# Designing a nanobody against a NifB/NifX family protein

The target is a NifB/NifX family molybdenum-iron cluster-binding protein from Erysipelotrichaceae, possibly a single domain of it: MRVAVPFENGRIFQHFGKTAAFLIADIEDHEAKHEQLRSTNGSGHGALSALLSEWGVDTVICGGIGQGAVNALSERGIKVVRGVDMDARMALSAFAKGALQDDPDASCHHHEHEGAHDCGSHSCTK

The starting binder is a 122-residue nanobody: QVQLVESGGGVVQAGGSLRLSCAASGSFGSEYIMAWYRQAPGNVRRLVAAINAAGSATNYEDSVRGRFTISRDNAENTVSLQMNSLKPEDTAIYYCNVLYYDPSADGLGDSWGQGTQVTVSS

Computed backbone of the complex, before any changes:
């Protein structure tokens, strides 16, 4: 299983659609292994799902993420663990151990009562 | 350097309740995940429940969801597991764990307790 995390300065970058680099690891025997950093080369949120798919990513761990991006990832069979704000390597280790929980509300937390359903371009990752 | 001590295990009849506690000592900063794992005889150790430092995010194994509740007490530096509606298949050694990031060392810590036995009789 290959996992990707939006990455900046050691932490999970909280704006998925603006991610400049991903920390990628392979989960083997409940451990994160073969960590590597890969640049998005300025790709926008609409292209990120295709890029992650090309890299063979099975799961994304992220903070905030717009519903349009979640849908695009889902269409490519990529699972999402949302609402995570911590050191990126810690998140990988916690995920490998089964200790992370997806928070579906994190994608639209500050717009929850306003119906951020149309938000592919208005990502909560801004 | 972080030490964890579990307590509260024992023998209980099916349908009963137990409360596990885990007292942590040492320094593990403000960014961590505390968790309970369990291991039945002949099986691998598996997550039961996890909680973040703020107490704002919890994770449960499907088989315990709705029956077990993980909670924290920052003043006592403890994590607890309230186990209700216990079943014989909950019989296991329960282990406390803390996973933490130490920015001064720029590294991870992953500490385990010695375990506490829970036995659920039918």
């Amino acid at each position: 299983m290959r996992v990707a995390v939006p990455f900046e300065n050691g932490r999970i970058f909280q704006h998925f659609g603006k991610t400049a680099a991903f920390l990628i690891a392979d989960i083997e025997d409940h451990e994160a292994k073969h960590e590597q950093l890969r640049s998005t080369n300025g790709s926008g949120h609409g292209a990120l799902s295709a890029l992650l798919s090309e890299w063979g990513v099975d799961t994304v761990i992220c903070g905030g993420i717009g519903q349009g991006a979640v849908n695009a990832l889902s269409e490519r069979g990529i699972k999402v663990v949302r609402g995570v704000d911590m050191d990126a390597r810690m998140a990988l280790s916690a995920f490998a151990k089964g200790a992370l929980q997806d928070d579906p509300d994190a994608s639209c937390h500050h717009h929850e009562h306003e119906g951020a359903h149309d938000c592919g371009s208005h990502s909560c990752t801004k | 350097q972080v030490q964890l001590v579990e307590s509260g295990g024992g023998v209980v009849q099916a349908g009963g309740s137990l409360r596990l506690s885990c007292a942590a000592s040492g320094s593990f900063g403000s960014e961590y995940i505390m968790a309970w794992y369990r291991q039945a005889p002949g099986n691998v150790r598996r997550l039961v429940a996890a909680i973040n430092a703020a107490g704002s995010a919890t994770n449960y194994e499907d088989s315990v969801r709705g029956r077990f509740t993980i909670s924290r007490d920052n003043a006592e530096n403890t994590v607890s597991l309230q186990m209700n509606s216990l079943k014989p298949e909950d019989t296991a050694i329960y282990y406390c764990n803390v996973l933490y990031y130490d920015p001064s060392a720029d590294g991870l810590g992953d500490s385990w307790g010695q375990g506490t036995q829970v036995t659920v009789s039918s």

The target site combines a helical stretch (Arg89, Met90, Ser93, Ala94, Lys97) with loop residues (Arg11, Asp85 to Asp87, Gly98 to Gln101). Numbering is sequential along each chain, not by an antibody scheme. All structures and effects on binding are predictions, presumably reasonable but not measured.

Each round changes the current lead, initially the starting nanobody. Changed residues always belong to the binder.

## Round 1

Problem: Ala57 in CDR2 has no steady target contact, and Tyr100 in CDR3 grazes target Met90. What do Ala57Arg and Tyr100Gly do?

Solution: Predicted affinity is far lower, so the starting design stays. No reliable pose emerges. Glycine removes a ring and adds flexibility, which may unsettle CDR3, but the two changes cannot be separated here.

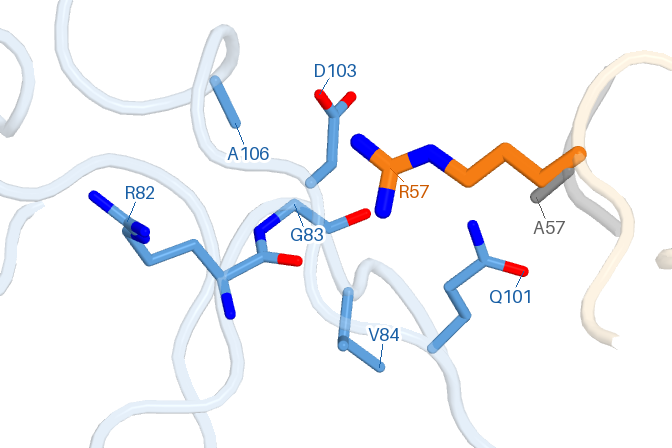
Ala57Arg near target Arg82, Gly83 and Gln101, with the old side chain gray, the new one orange and target residues blue. Only one of the repeated predictions is pictured each time, with dashes for its possible hydrogen bonds; a bond that most other predictions lack is treated as absent in the text.

## Round 2

Problem: In CDR1, Glu31 forms a salt bridge with target Arg11, hydrogen-bonds to the Asp87 backbone and rests against Met86 and Met90. Binder Tyr32 brushes target Met90. How do Glu31Lys and Tyr32Ile fare?

Solution: Computed binding goes down sharply, and the pair is dropped. The pose is uncertain, but a positive lysine would plausibly repel target Arg11 where glutamate attracts it.

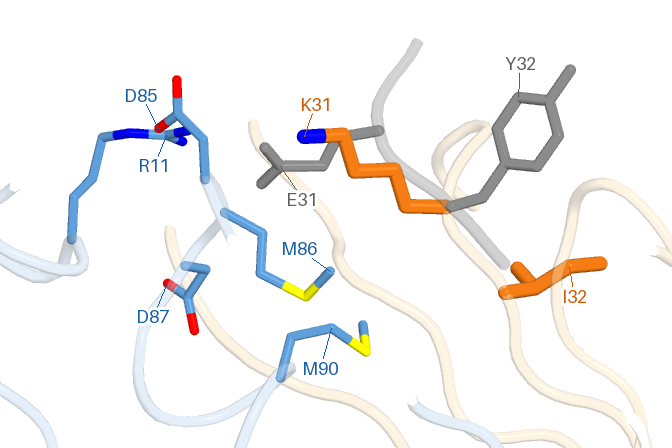
Glu31Lys and Tyr32Ile with target Arg11, Met86, Asp87 and Met90.

## Round 3

Problem: Glu31 pairs with target Arg11, while Leu108 in CDR3 leans on target Met90. What follows from Glu31Tyr and Leu108Tyr?

Solution: The modelled interaction gets weaker, leaving the lead unchanged. There is no dependable pose to inspect. Tyrosine cannot replace glutamate's charge, and two bulky rings may crowd target Met90.

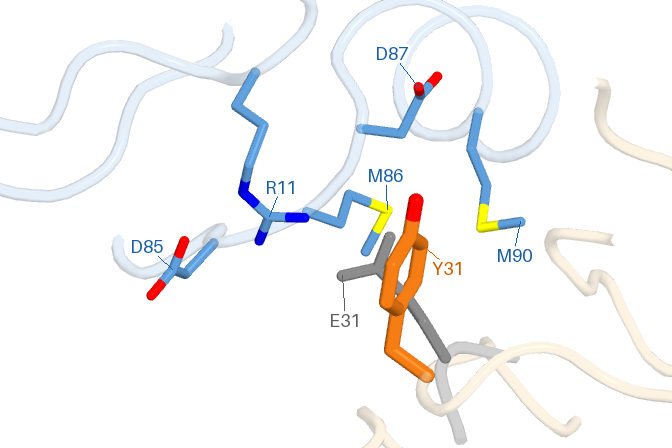
Glu31Tyr beside target Arg11, Met86, Asp87 and Met90.

## Round 4

Problem: Ala57 lacks steady contacts. In CDR3, Tyr101 lies against target Asp87, Asp106 forms a salt bridge with target Arg89, and Leu108 touches target Met90. What about Ala57Arg, Tyr101Ile, Asp106Gly and Leu108Val together?

Solution: Predicted affinity is higher, and all four enter the current lead. Arg57 hydrogen-bonds to the backbones of target Arg82, Gly83 and Gln101 and touches Leu100. Binder Ile101 now reaches target Met90 as well as Asp87, and Val108 meets both Arg89 and Met90. The salt bridge at 106 disappears, as do hydrogen bonds from binder Asn59 to target Gln101 and binder Asn97 to target Lys97. Compact branched side chains may suit the methionine surface, though no change earns sole credit.

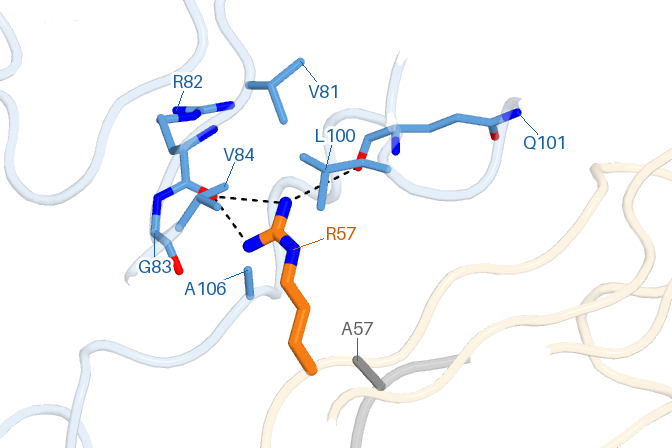
Ala57Arg with target Arg82, Gly83, Leu100 and Gln101.

## Round 5

Problem: In CDR1, Tyr32 skims target Met90 and Ile33 covers Met86 and Met90. Asn59 in CDR2 lightly touches target Ala99 to Gln101. How do Tyr32Pro, Ile33Val and Asn59Gly compare?

Solution: The variant is far inferior by the score and is discarded. Its placement is unreliable. Proline may distort CDR1, while the two smaller side chains offer less contact surface.

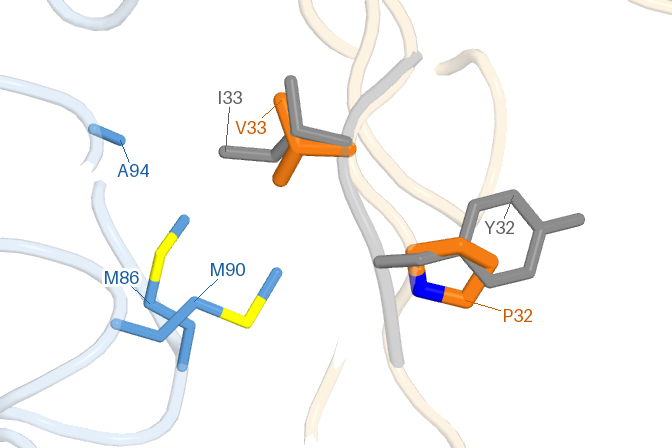
Ile33Val and Tyr32Pro near target Met86, Met90 and Ala94.

## Round 6

Problem: In CDR3, Tyr100 just reaches target Met90, and Pro103 has no lasting contact. What happens with Tyr100Gly and Pro103Leu?

Solution: Computed binding goes down steeply, with no convincing pose, and the lead stands. Both designs containing Tyr100Gly fare badly, whereas its earlier partner, Ala57Arg, is tolerated in round 4. This suggests that the tyrosine supports the loop's shape.

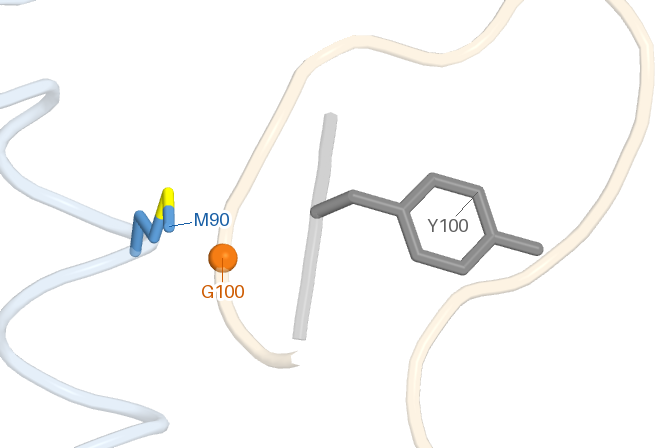
Tyr100Gly beside target Met90.

## Round 7

Problem: Ile33 contacts target Met86 and Met90. Arg57 bonds to the target backbone at Arg82, Gly83 and Gln101 and touches Leu100. Where do Ile33Val and Arg57Gly take the design?

Solution: The modelled interaction gets weaker, so neither is kept. Val33 holds only target Met86, and Gly57 makes no steady contact. Binder Leu99 also loses target Met90, although Glu31 gains contact with it. Thinner coverage of this methionine or a looser CDR2 could be responsible.

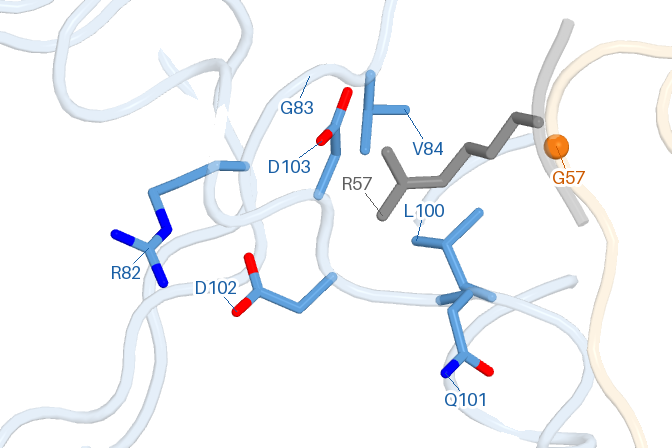
Arg57Gly near target Arg82, Gly83, Leu100 and Gln101.

## Round 8

Problem: Gly29 in CDR1 and Gly109 in CDR3 have no steady contacts, and Tyr32 grazes target Met90. What is the effect of Gly29Ser, Tyr32Asn and Gly109Ile?

Solution: This trio is superior by the score and joins the current lead. Ser29 and Ile109 gain no steady contacts, Asn32 still only grazes target Met90, and framework Tyr37 loses its hydrogen bond to the target Lys97 backbone. The contacts do not explain the gain; replacing two glycines may steady the loops.

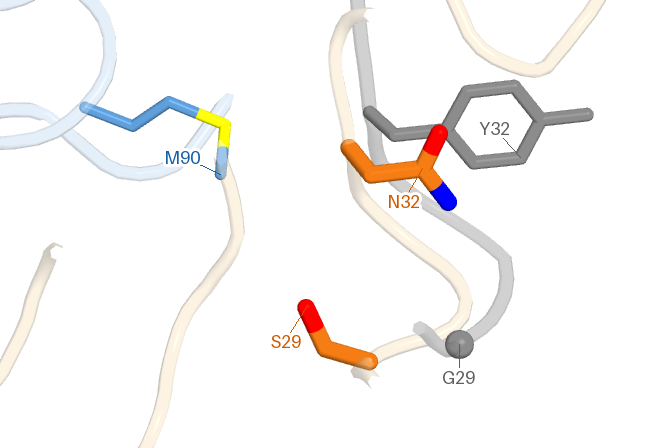
Tyr32Asn and Gly29Ser with target Met90.

## Round 9

Problem: Glu31 bridges to target Arg11. In CDR2, Ser56 has no steady partner, while Asn59 rests on target Ala99 and Gln101. How does binding respond to Glu31Pro, Ser56Thr and Asn59Asp?

Solution: Predicted affinity is much lower, and the lead is retained. The variant has no trustworthy pose. Proline gives up the salt bridge, and aspartate may place an unpartnered charge against the target loop.

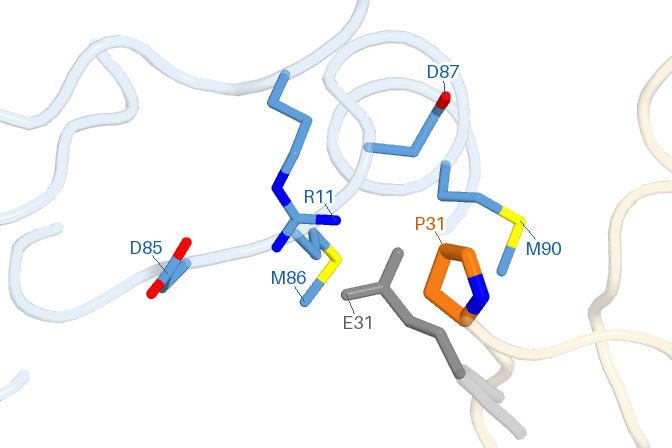
Glu31Pro with target Arg11, Met86, Asp87 and Met90.

## Round 10

Problem: Asn32 brushes target Met90, Arg57 bonds to the backbones of target Arg82, Gly83 and Gln101, and Asn59 touches target Ala99 and Gln101. What comes of Asn32Thr, Arg57Glu and Asn59Leu?

Solution: The modelled interaction gets far weaker, and all three are set aside. The binder's position is unresolved. Glutamate may sit poorly near backbone carbonyls, and leucine lacks asparagine's polar amide.

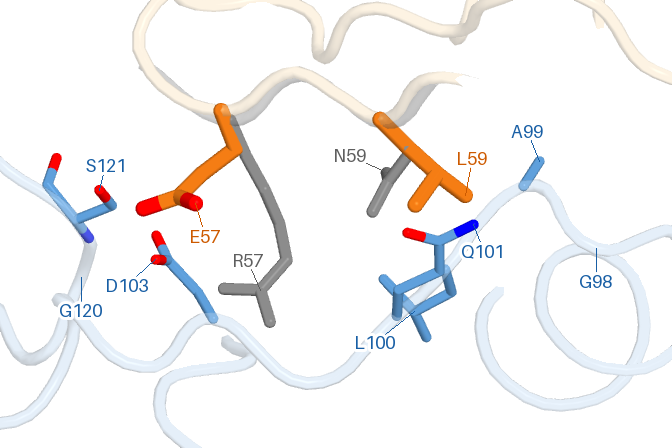
Arg57Glu and Asn59Leu near target Gly98, Ala99, Leu100 and Gln101.

## Round 11

Problem: Glu31 pairs with target Arg11, Ile33 touches target Met86, and Arg57 bonds to target backbone. Leu99 in CDR3 sits on target Ser93 and Ala94. How do Glu31Pro, Ile33Gly, Arg57Thr and Leu99Pro perform?

Solution: Computed binding goes down greatly, so the lead holds. No credible pose remains. Losing a charge and two hydrophobic side chains while adding two prolines probably disrupts both contacts and loop shape.

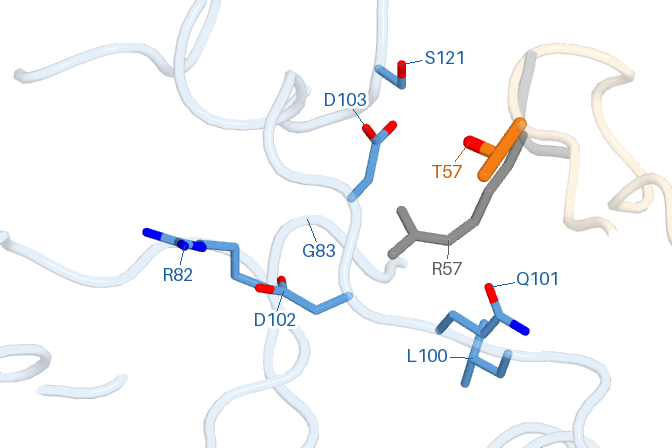
Arg57Thr near target Arg82, Gly83, Leu100 and Gln101.

## Round 12

Problem: Asn32 and Tyr100 each make only glancing contact with target Met90. What do Asn32Thr and Tyr100Ile bring?

Solution: The pair is far inferior by the score and is not adopted. Both new residues still graze target Met90, so contacts offer no explanation. These positions may matter through the binder's own structure.

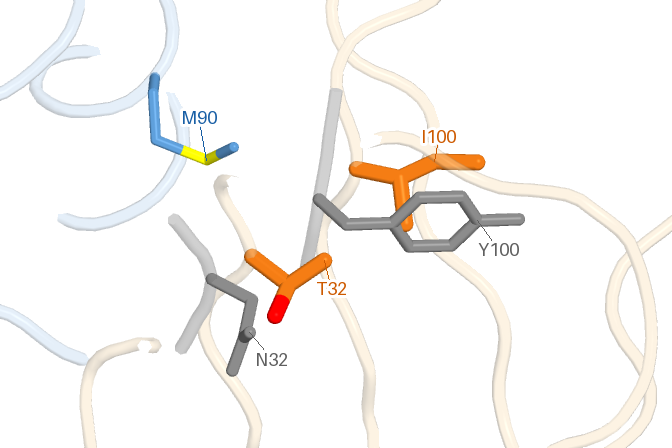
Asn32Thr and Tyr100Ile beside target Met90.

## Round 13

Problem: Glu31 forms a salt bridge with target Arg11, and Asp110 in CDR3 forms one with target Lys97. Tyr100 skims target Met90. What results from Glu31Gly, Tyr100Trp and Asp110Glu?

Solution: Predicted affinity is lower, and the lead carries on unchanged. Glu110 keeps the salt bridge and also lies against target Lys97, while Trp100 still skims Met90. Gly31 retains only a faint touch on target Met90, making the lost glutamate contacts the likeliest cost.

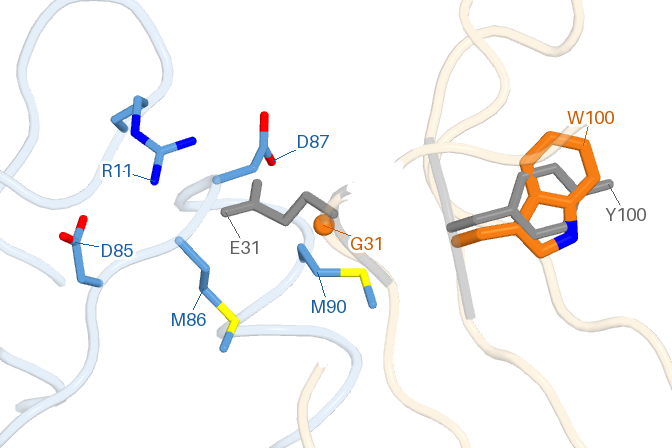
Glu31Gly and Tyr100Trp with target Arg11, Met86, Asp87 and Met90.

## Round 14

Problem: In CDR2, Gly55 has no steady contact, while Arg57 hydrogen-bonds to the backbones of target Arg82, Gly83 and Gln101. What do Gly55Ser and Arg57Val do?

Solution: Computed binding goes up, and both pass into the current lead. Neither new residue contacts the target steadily, but binder Thr58 gains a hydrogen bond to the target Ala99 backbone. Arginine's bonds are therefore dispensable in this setting. Serine and valine may together shape CDR2 to fit the target loop.

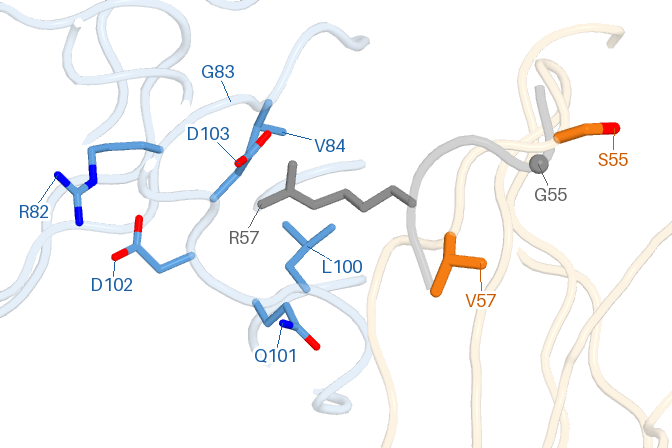
Arg57Val and Gly55Ser near target Arg82, Gly83, Leu100 and Gln101.

## Round 15

Problem: Ile33 touches target Met86, Val108 rests on target Arg89 and Met90, and Asp110 pairs with target Lys97. How do Ile33Gly, Val108Thr and Asp110Ala compare?

Solution: The modelled interaction gets much weaker, and none is kept. The pose cannot be trusted, but removing a salt bridge and reducing hydrophobic surface at two positions are plausible causes.

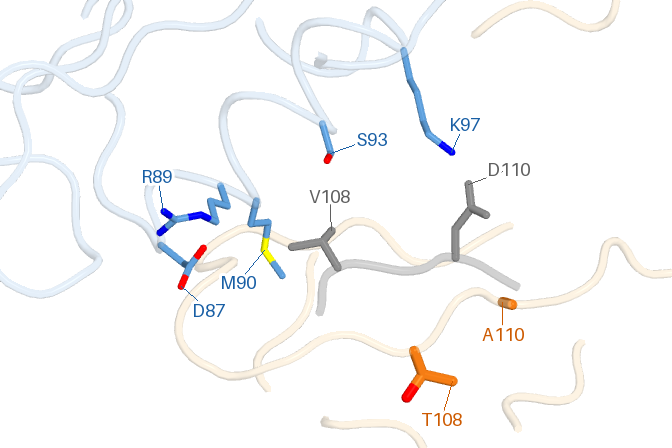
Val108Thr and Asp110Ala near target Arg89, Met90, Ser93 and Lys97.

## Round 16

Problem: Glu31 bridges to target Arg11, and Ala50 in CDR2 touches target Ala99. Binder Tyr100 grazes target Met90, while Ile101 contacts Asp87 and Met90. What follows from Glu31Ser, Ala50Val, Tyr100Asp and Ile101Ser?

Solution: The variant is inferior by the score, so the lead stays. The pose shifts. Ser31 and Asp100 only brush target Met90, Ser101 keeps its predecessor's partners, and Val50 adds target Lys97. Binder Ile33 trades target Met86 for Met90, framework Leu47 moves from target Gly98 and Ala99 to Lys97, and binder Tyr37 hydrogen-bonds to that lysine. Losing the Arg11 salt bridge may let the binder slide.

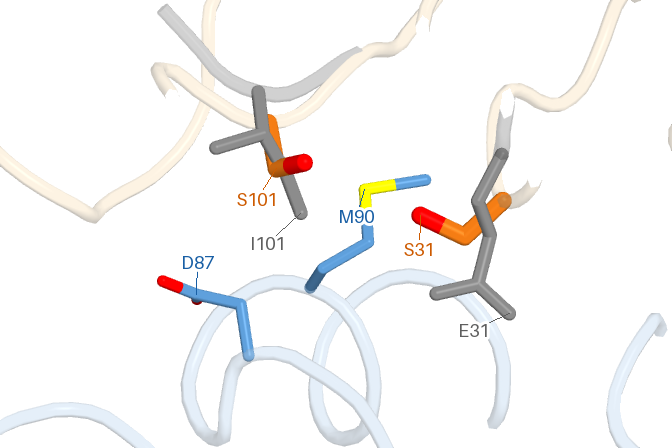
Glu31Ser and Ile101Ser with target Asp87 and Met90.

## The resulting design

The best design comes from round 14: QVQLVESGGGVVQAGGSLRLSCAASGSFSSENIMAWYRQAPGNVRRLVAAINAASSVTNYEDSVRGRFTISRDNAENTVSLQMNSLKPEDTAIYYCNVLYIDPSAGGVIDSWGQGTQVTVSS

It carries Gly29Ser, Tyr32Asn, Gly55Ser, Ala57Val, Tyr101Ile, Asp106Gly, Leu108Val and Gly109Ile. Its predicted affinity is far higher than the starting nanobody's, with moderate confidence in the modelled interface.

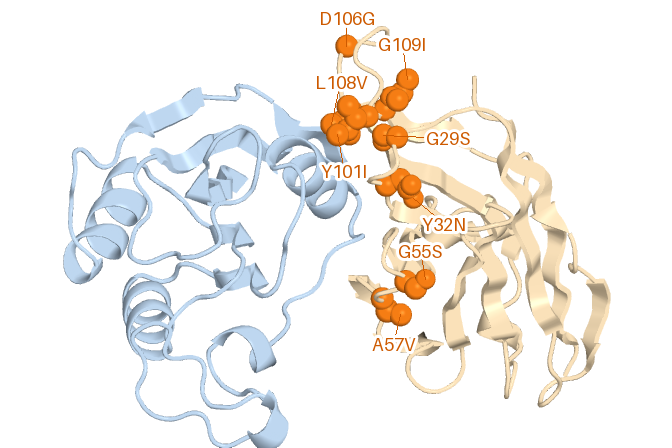
The final complex, with the target pale blue, the binder pale orange and side chains that differ from the start as orange spheres.

## What this target wants

The predictions favor two acidic binder residues: Glu31 for target Arg11 and Asp110 for target Lys97. Between them they favor aliphatic side chains, with Ile33 on target Met86, Leu99 on Ser93 and Ala94, Ile101 on Asp87 and Met90, and Val108 on Arg89 and Met90.

Along the target's Lys97 to Gln101 stretch, binder Tyr37, Thr58, Asn59 and framework Arg65 supply hydrogen bonds, while Leu47 and Ala50 add nonpolar contact. Binder position 57 needs no direct contact, and Tyr100 appears worth keeping despite touching little.

Because changes always come in groups, individual preferences remain inferences. Still, the predictions argue against replacing binder Glu31, Asn59 or Tyr100, shrinking Ile33, removing the charge at 110, or introducing prolines at these CDR contacts.